User: My target is an aromatic compound catabolic protein from Lactobacillaceae: MNAIEYLNISTEKLTAEEVILTMPIRDEVKQPYGIVHGGINALLAETAGSFGANYGLDNTKQVPVGLDIHTHHIAQATEGTLRAIAKPIHAGRQIQTWQIDTFVVETGKHTSSSTLTAMIIPVRR

My starting design is a 65-residue minibinder: SDKYEEAYDEVYALAEEMAEQGGTEEELEAQVIAILEQYGLDDNPRTVEAFLLLGDTLLDNFKNQ

Predicted starting complex, target first:
Amino acid sequence: MNAIEYLNISTEKLTAEEVILTMPIRDEVKQPYGIVHGGINALLAETAGSFGANYGLDNTKQVPVGLDIHTHHIAQATEGTLRAIAKPIHAGRQIQTWQIDTFVVETGKHTSSSTLTAMIIPVRR
Amino acid sequence: SDKYEEAYDEVYALAEEMAEQGGTEEELEAQVIAILEQYGLDDNPRTVEAFLLLGDTLLDNFKNQ
């Protein structure tokens, strides 16, 4: 079992220009005070940006690796469904930057804004 | 093209040249770090790790061609 399966992350959209992922807000992702742990926003954001960077790659030849992610936490969330929307800022030959924003689906609250930098590297033959 | 792309191109060329000359990962990595210093990319450990992985992977792949 991996983190995507454990957190029940689902893909709503996966294209070169936009990636949309959702996950349920379950008790496992909350801090002790009953609000979603801020790190969950960053995890979902990095997942969405990485799926975007990976789109169209032959993973027998190339994979993306994350260089960094910067996340600004905004509104808190306590229940519902988190949605990440990832869009490319820059899609260079080997370097990509992605903007990812997370929301609570049911209320429209903006919970975080992130920038991911990814580099495309070959796999070992 | 940004400094990441330029550093990438230099690491690629370096790995190709060193594979032809029988260079080692240790020799390659020292020069990768020098490239990153030249571009001001050596202050983020995740970036350094990623470029070292890139260089090591390219070197191995070129030697196996």

How does it sit on the target?

Model: Every structure and outcome here is computed, not measured. The binder rests helices 1 and 3 against the target's strands and loops. In helix 1, Y4 and Y8 provide aromatic packing, while E5 and D9 form salt bridges with target R93. In helix 3, F51, L53, L54 and L58 cover the target's hydrophobic M119, I121 and P122. On either side, binder N44 hydrogen-bonds to target D68, and binder D60 and N61 hold the target loop from V123 to R125.

User: Tell me whether R46K gains or loses affinity.

Model: It gains predicted affinity and becomes the baseline. Lysine in helix 3 gives up arginine's hydrogen bond to the target's G66 backbone but lies against G66 and L67. Binder T47 gains a backbone hydrogen bond with target L67, which binder F51 now also touches, suggesting a better-seated helix.

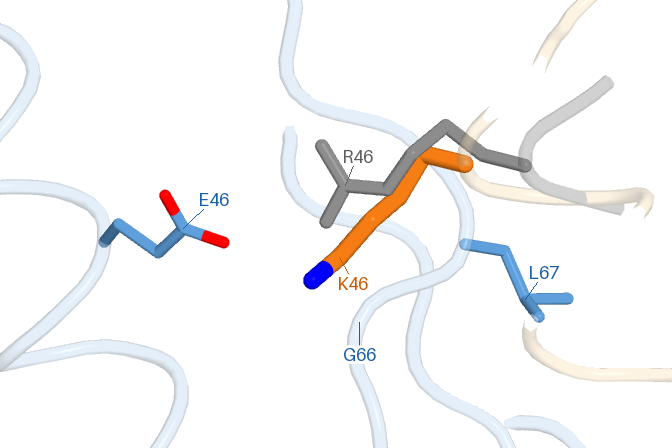
R46K beside target E46, G66 and L67, with the old side chain gray, the new one orange and target residues blue. These views use one predicted model apiece and draw its polar contacts as dashes; the discussion ignores those that don't recur across predictions.

User: Is L58K likely to strengthen binding?

Model: No, it is predicted to weaken it greatly. Leucine in helix 3 covers target P122, whereas the lysine design finds no reliable pose. A charge probably suits that nonpolar ring poorly.

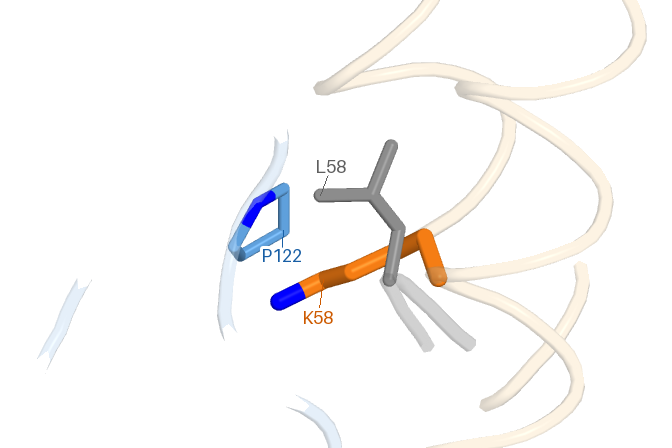
L58K beside target P122.

User: Would swapping the baseline for K46Q improve our hit?

Model: Yes, it is a predicted improvement and carries forward. Glutamine stays against target G66 and L67 and restores the hydrogen bond to the G66 backbone. A neutral amide may suit this strand better than a charged tip.

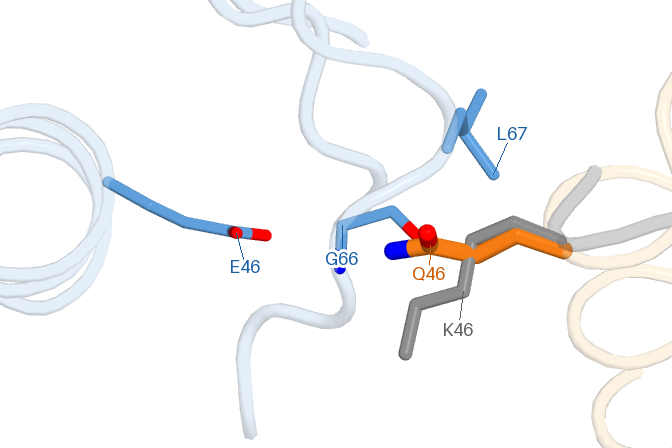
K46Q beside target E46, G66 and L67.

User: What is the expected affinity change for L53N?

Model: A decrease is expected. Leucine in helix 3 rests on target I121, which asparagine only grazes, so lost hydrophobic packing is the likely cost.

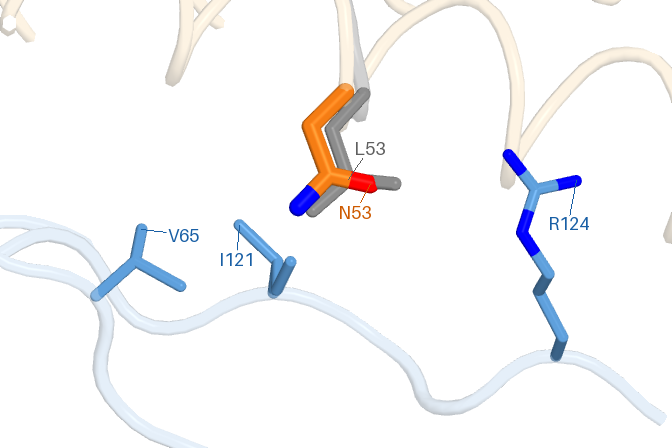
L53N near target V65, I121 and R124.

User: Would A7V be preferred over the baseline?

Model: Yes, it is predicted to bind better and becomes the baseline. Neither residue at this helix 1 position keeps contact with the target, and binder Q46 loses its hydrogen bond to target G66, so the contacts don't explain the gain.

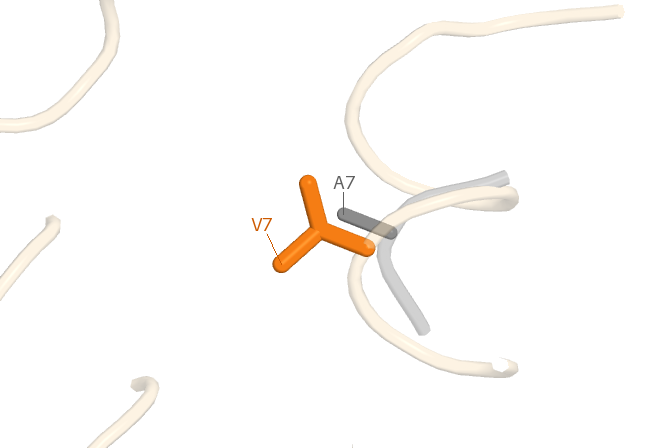
A7V, with no target residue close enough to draw.

User: State how L54F alters the interaction.

Model: The modelled interaction is diminished. Leucine in helix 3 meets target M119 and I121; phenylalanine keeps both and adds P122. Despite reaching further, the rigid ring may fit less well.

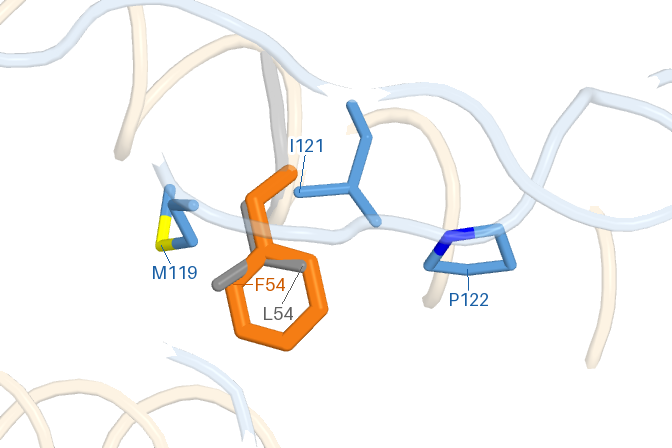
L54F beside target M119, I121 and P122.

User: Does D56E gain or lose affinity?

Model: Neither; predicted affinity is about the same, so the baseline stays. Both acids only brush target R124 from helix 3, and the extra length adds no firm contact.

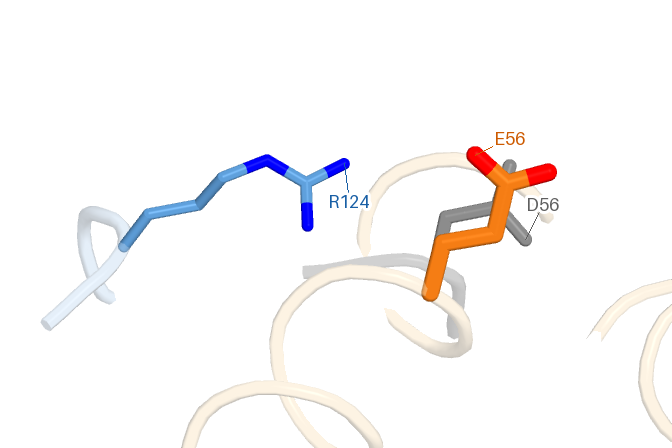
D56E near target R124.

User: Is L54K likely to strengthen binding?

Model: No, predicted binding is far weaker. Leucine's packing against target M119 and I121 gives way to an uncertain pose, probably because burying a charge among nonpolar side chains is costly.

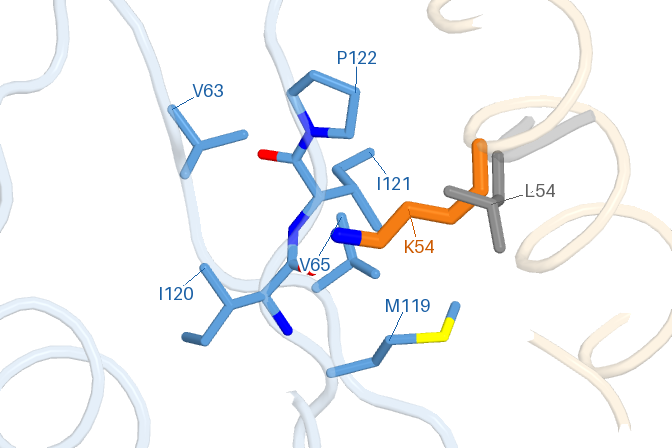
L54K laid onto the baseline's pose, with target V63, V65 and M119 through P122.

User: Would replacing the baseline with L54Q improve our hit?

Model: No, it is a large predicted setback, again without a dependable pose. Glutamine is uncharged, so polarity alone seems enough to spoil leucine's site on target M119 and I121.

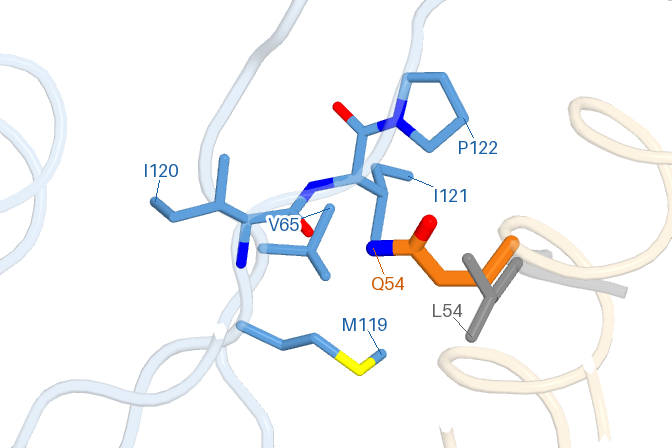
L54Q laid onto the baseline's pose, with target V65 and M119 through P122.

User: What affinity change is expected for D9E?

Model: A predicted decrease. Aspartate's salt bridge to target R93 disappears, and glutamate makes no lasting contact. Binder E5 also loses its hold on R93, suggesting that this charged cluster depends on side-chain length as well as charge.

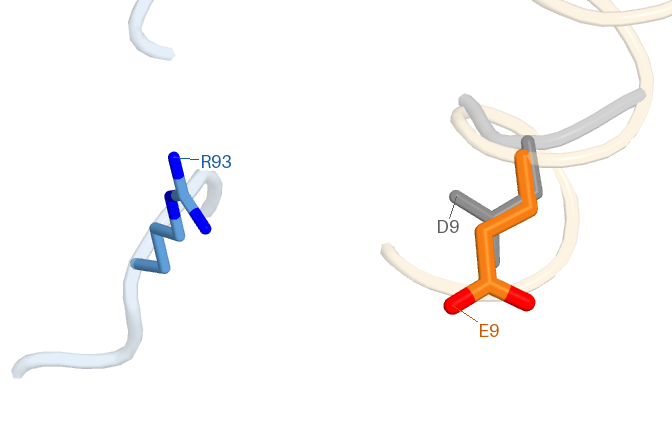
D9E near target R93.

User: Would A50V be preferred for engaging the target?

Model: No, the baseline is predicted to bind far better. Alanine in helix 3 skims target V65, G66, L67 and M119, and valine presses against all but G66. Binder Q46 regains its bond to target G66 and binder L54 reaches target P122, but binder N44 and T47 lose their hydrogen bonds to target D68 and L67. The added bulk may wedge that region off the strand.

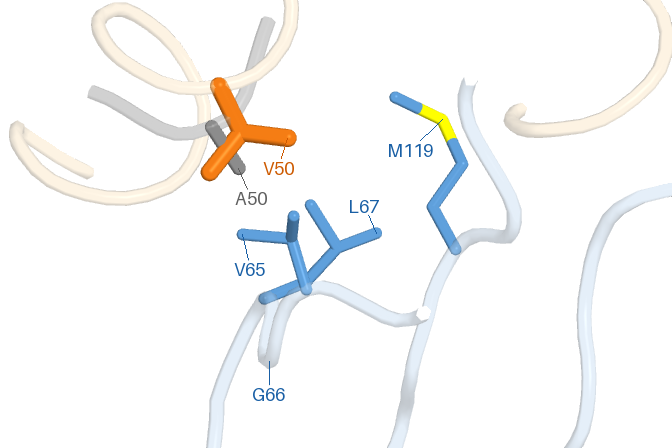
A50V beside target V65, G66, L67 and M119.

User: State how E5T alters the interaction.

Model: The computed interaction is diminished. Glutamate lies along target R93, Q94 and I95, hydrogen-bonding to their backbone and pairing with R93's charge. Threonine barely reaches Q94 and I95. Binder D9 also loses its salt bridge, and new hydrogen bonds from binder D9 and Q46 to target Q94 and G66 apparently don't compensate.

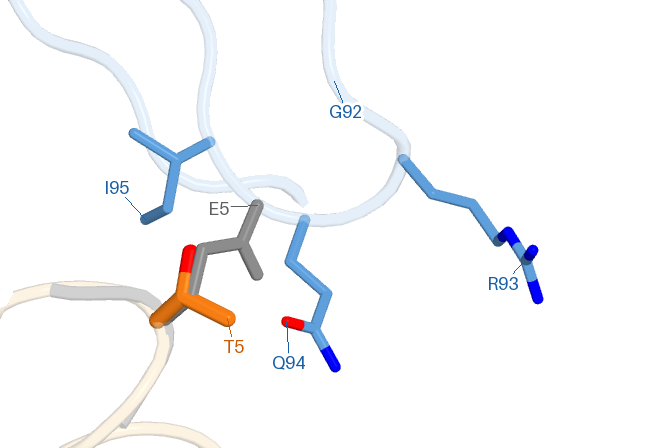
E5T near target G92, R93, Q94 and I95.

User: Tell me whether F62D gains or loses affinity.

Model: It loses a great deal of predicted affinity. Neither residue steadily touches the target. Binder N44 loses its bond to target D68, while binder Y8 and N64 gain bonds to the target backbone at I120 and R125. That hardly explains so large a drop; phenylalanine in helix 3 may support the binder's own fold.

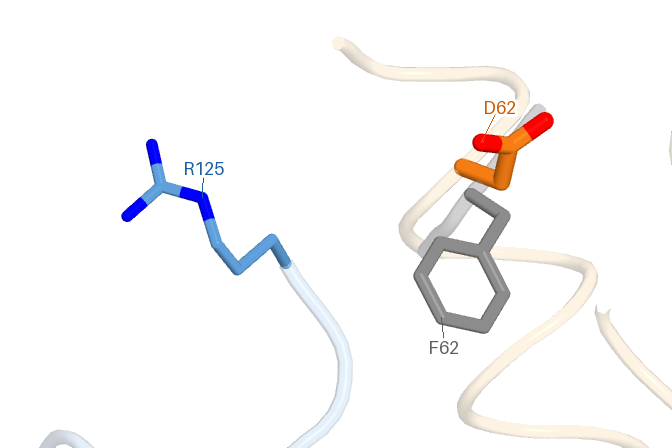
F62D near target R125.

User: Is D56Q likely to strengthen binding?

Model: No, it is predicted to be neutral and isn't kept. Like aspartate, glutamine scarcely meets target R124, so the charge here seems to matter little.

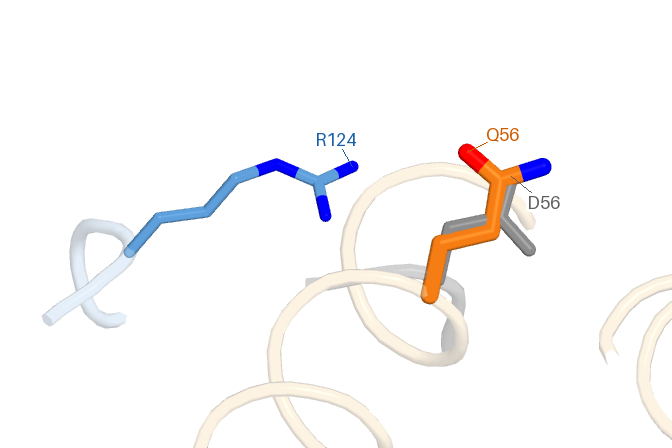
D56Q near target R124.

User: Would swapping the baseline for Q65W improve our hit?

Model: No, it is a predicted setback. The binder's terminal glutamine lightly touches target R125, while tryptophan finds no stable contact, perhaps leaving its large ring exposed.

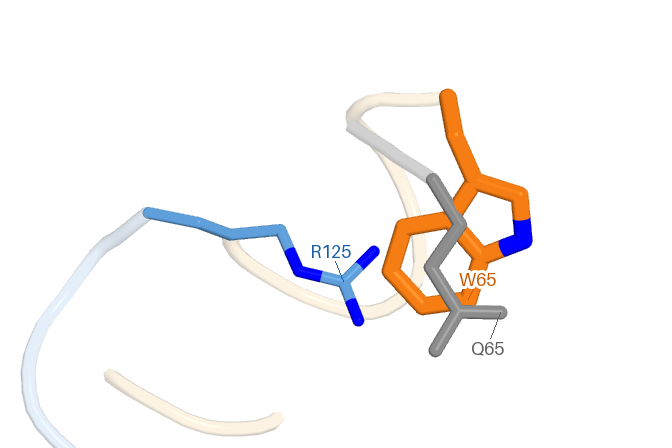
Q65W near target R125.

User: What is the expected affinity change for E5N?

Model: A decrease is expected. Asparagine only grazes target Q94 and I95, losing glutamate's backbone hydrogen bonds, and both salt bridges to target R93 go. It probably lacks the necessary reach and charge.

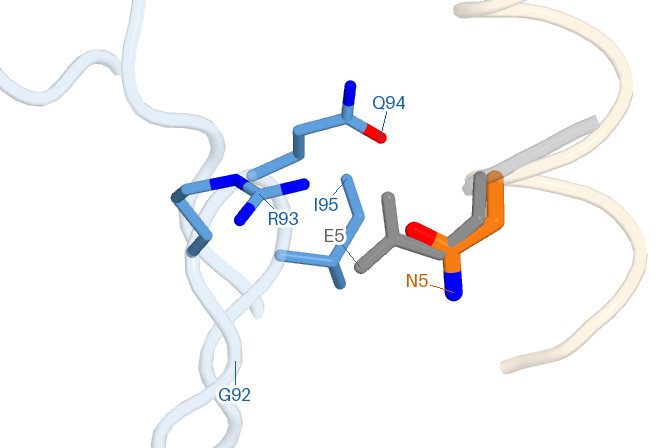
E5N near target G92, R93, Q94 and I95.

User: Would E5L be preferred over the baseline?

Model: No, the baseline is predicted to bind better. Leucine keeps only the packing against target Q94, and binder D9 again loses its salt bridge. Hydrophobic contact seems a poor substitute for glutamate's polar network.

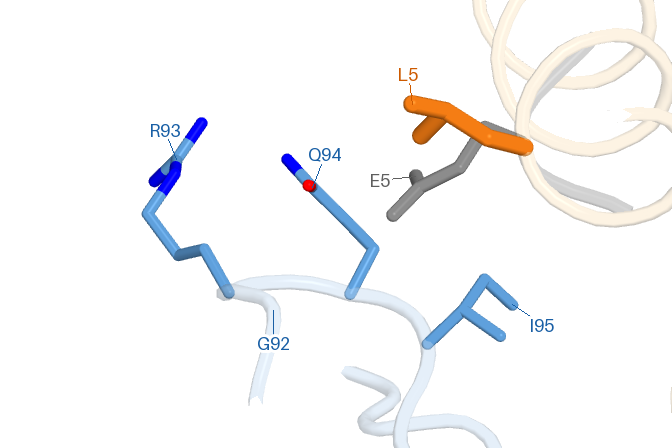
E5L near target G92, R93, Q94 and I95.

User: Which design is best overall?

Model: The one carrying A7V+R46Q, with position 46 reached by way of lysine. It is predicted to bind far better than the start, with a confidently modelled interface.

Its sequence is: SDKYEEVYDEVYALAEEMAEQGGTEEELEAQVIAILEQYGLDDNPQTVEAFLLLGDTLLDNFKNQ

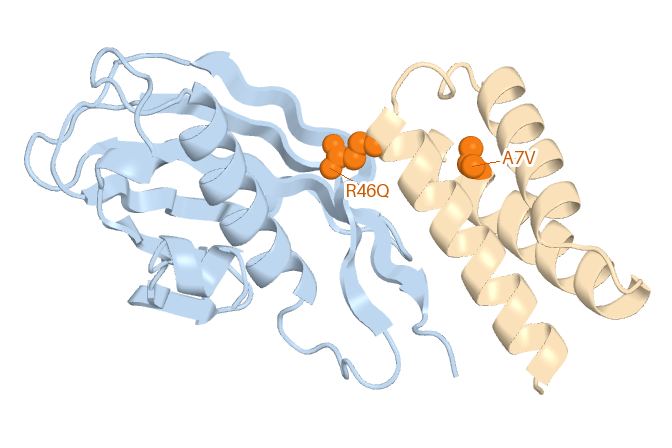
The final complex, with the target pale blue, the binder pale orange and the side chains changed by A7V+R46Q as orange spheres.

User: What does this target want from a binder?

Model: The predictions favor a hydrophobic center between polar anchors. Binder F51, L53, L54 and L58 cover target L67, M119, I121 and P122, with aromatic packing from binder Y4 and Y8 alongside. Leucine beats each replacement tried at 53, 54 and 58. The target's R93 loop favors glutamate at binder position 5 and aspartate at 9.

Along the target's G66 to D68 strand, the predictions favor a small residue at binder position 50, hydrogen bonds from binder N44 and T47, and binder Q46, which in the final model bonds to the target's own E46. Binder T57, D60 and N61 hold the target's P122 to R125 stretch, though no change tests them. Valine is favored at binder position 7 without steady contact, and position 56 tolerates glutamate or glutamine.

On the binder, the predictions argue against polar replacements for the central leucines, extra bulk at 50, 54 or 65, altering the E5 and D9 pair, and putting an acid in place of F62.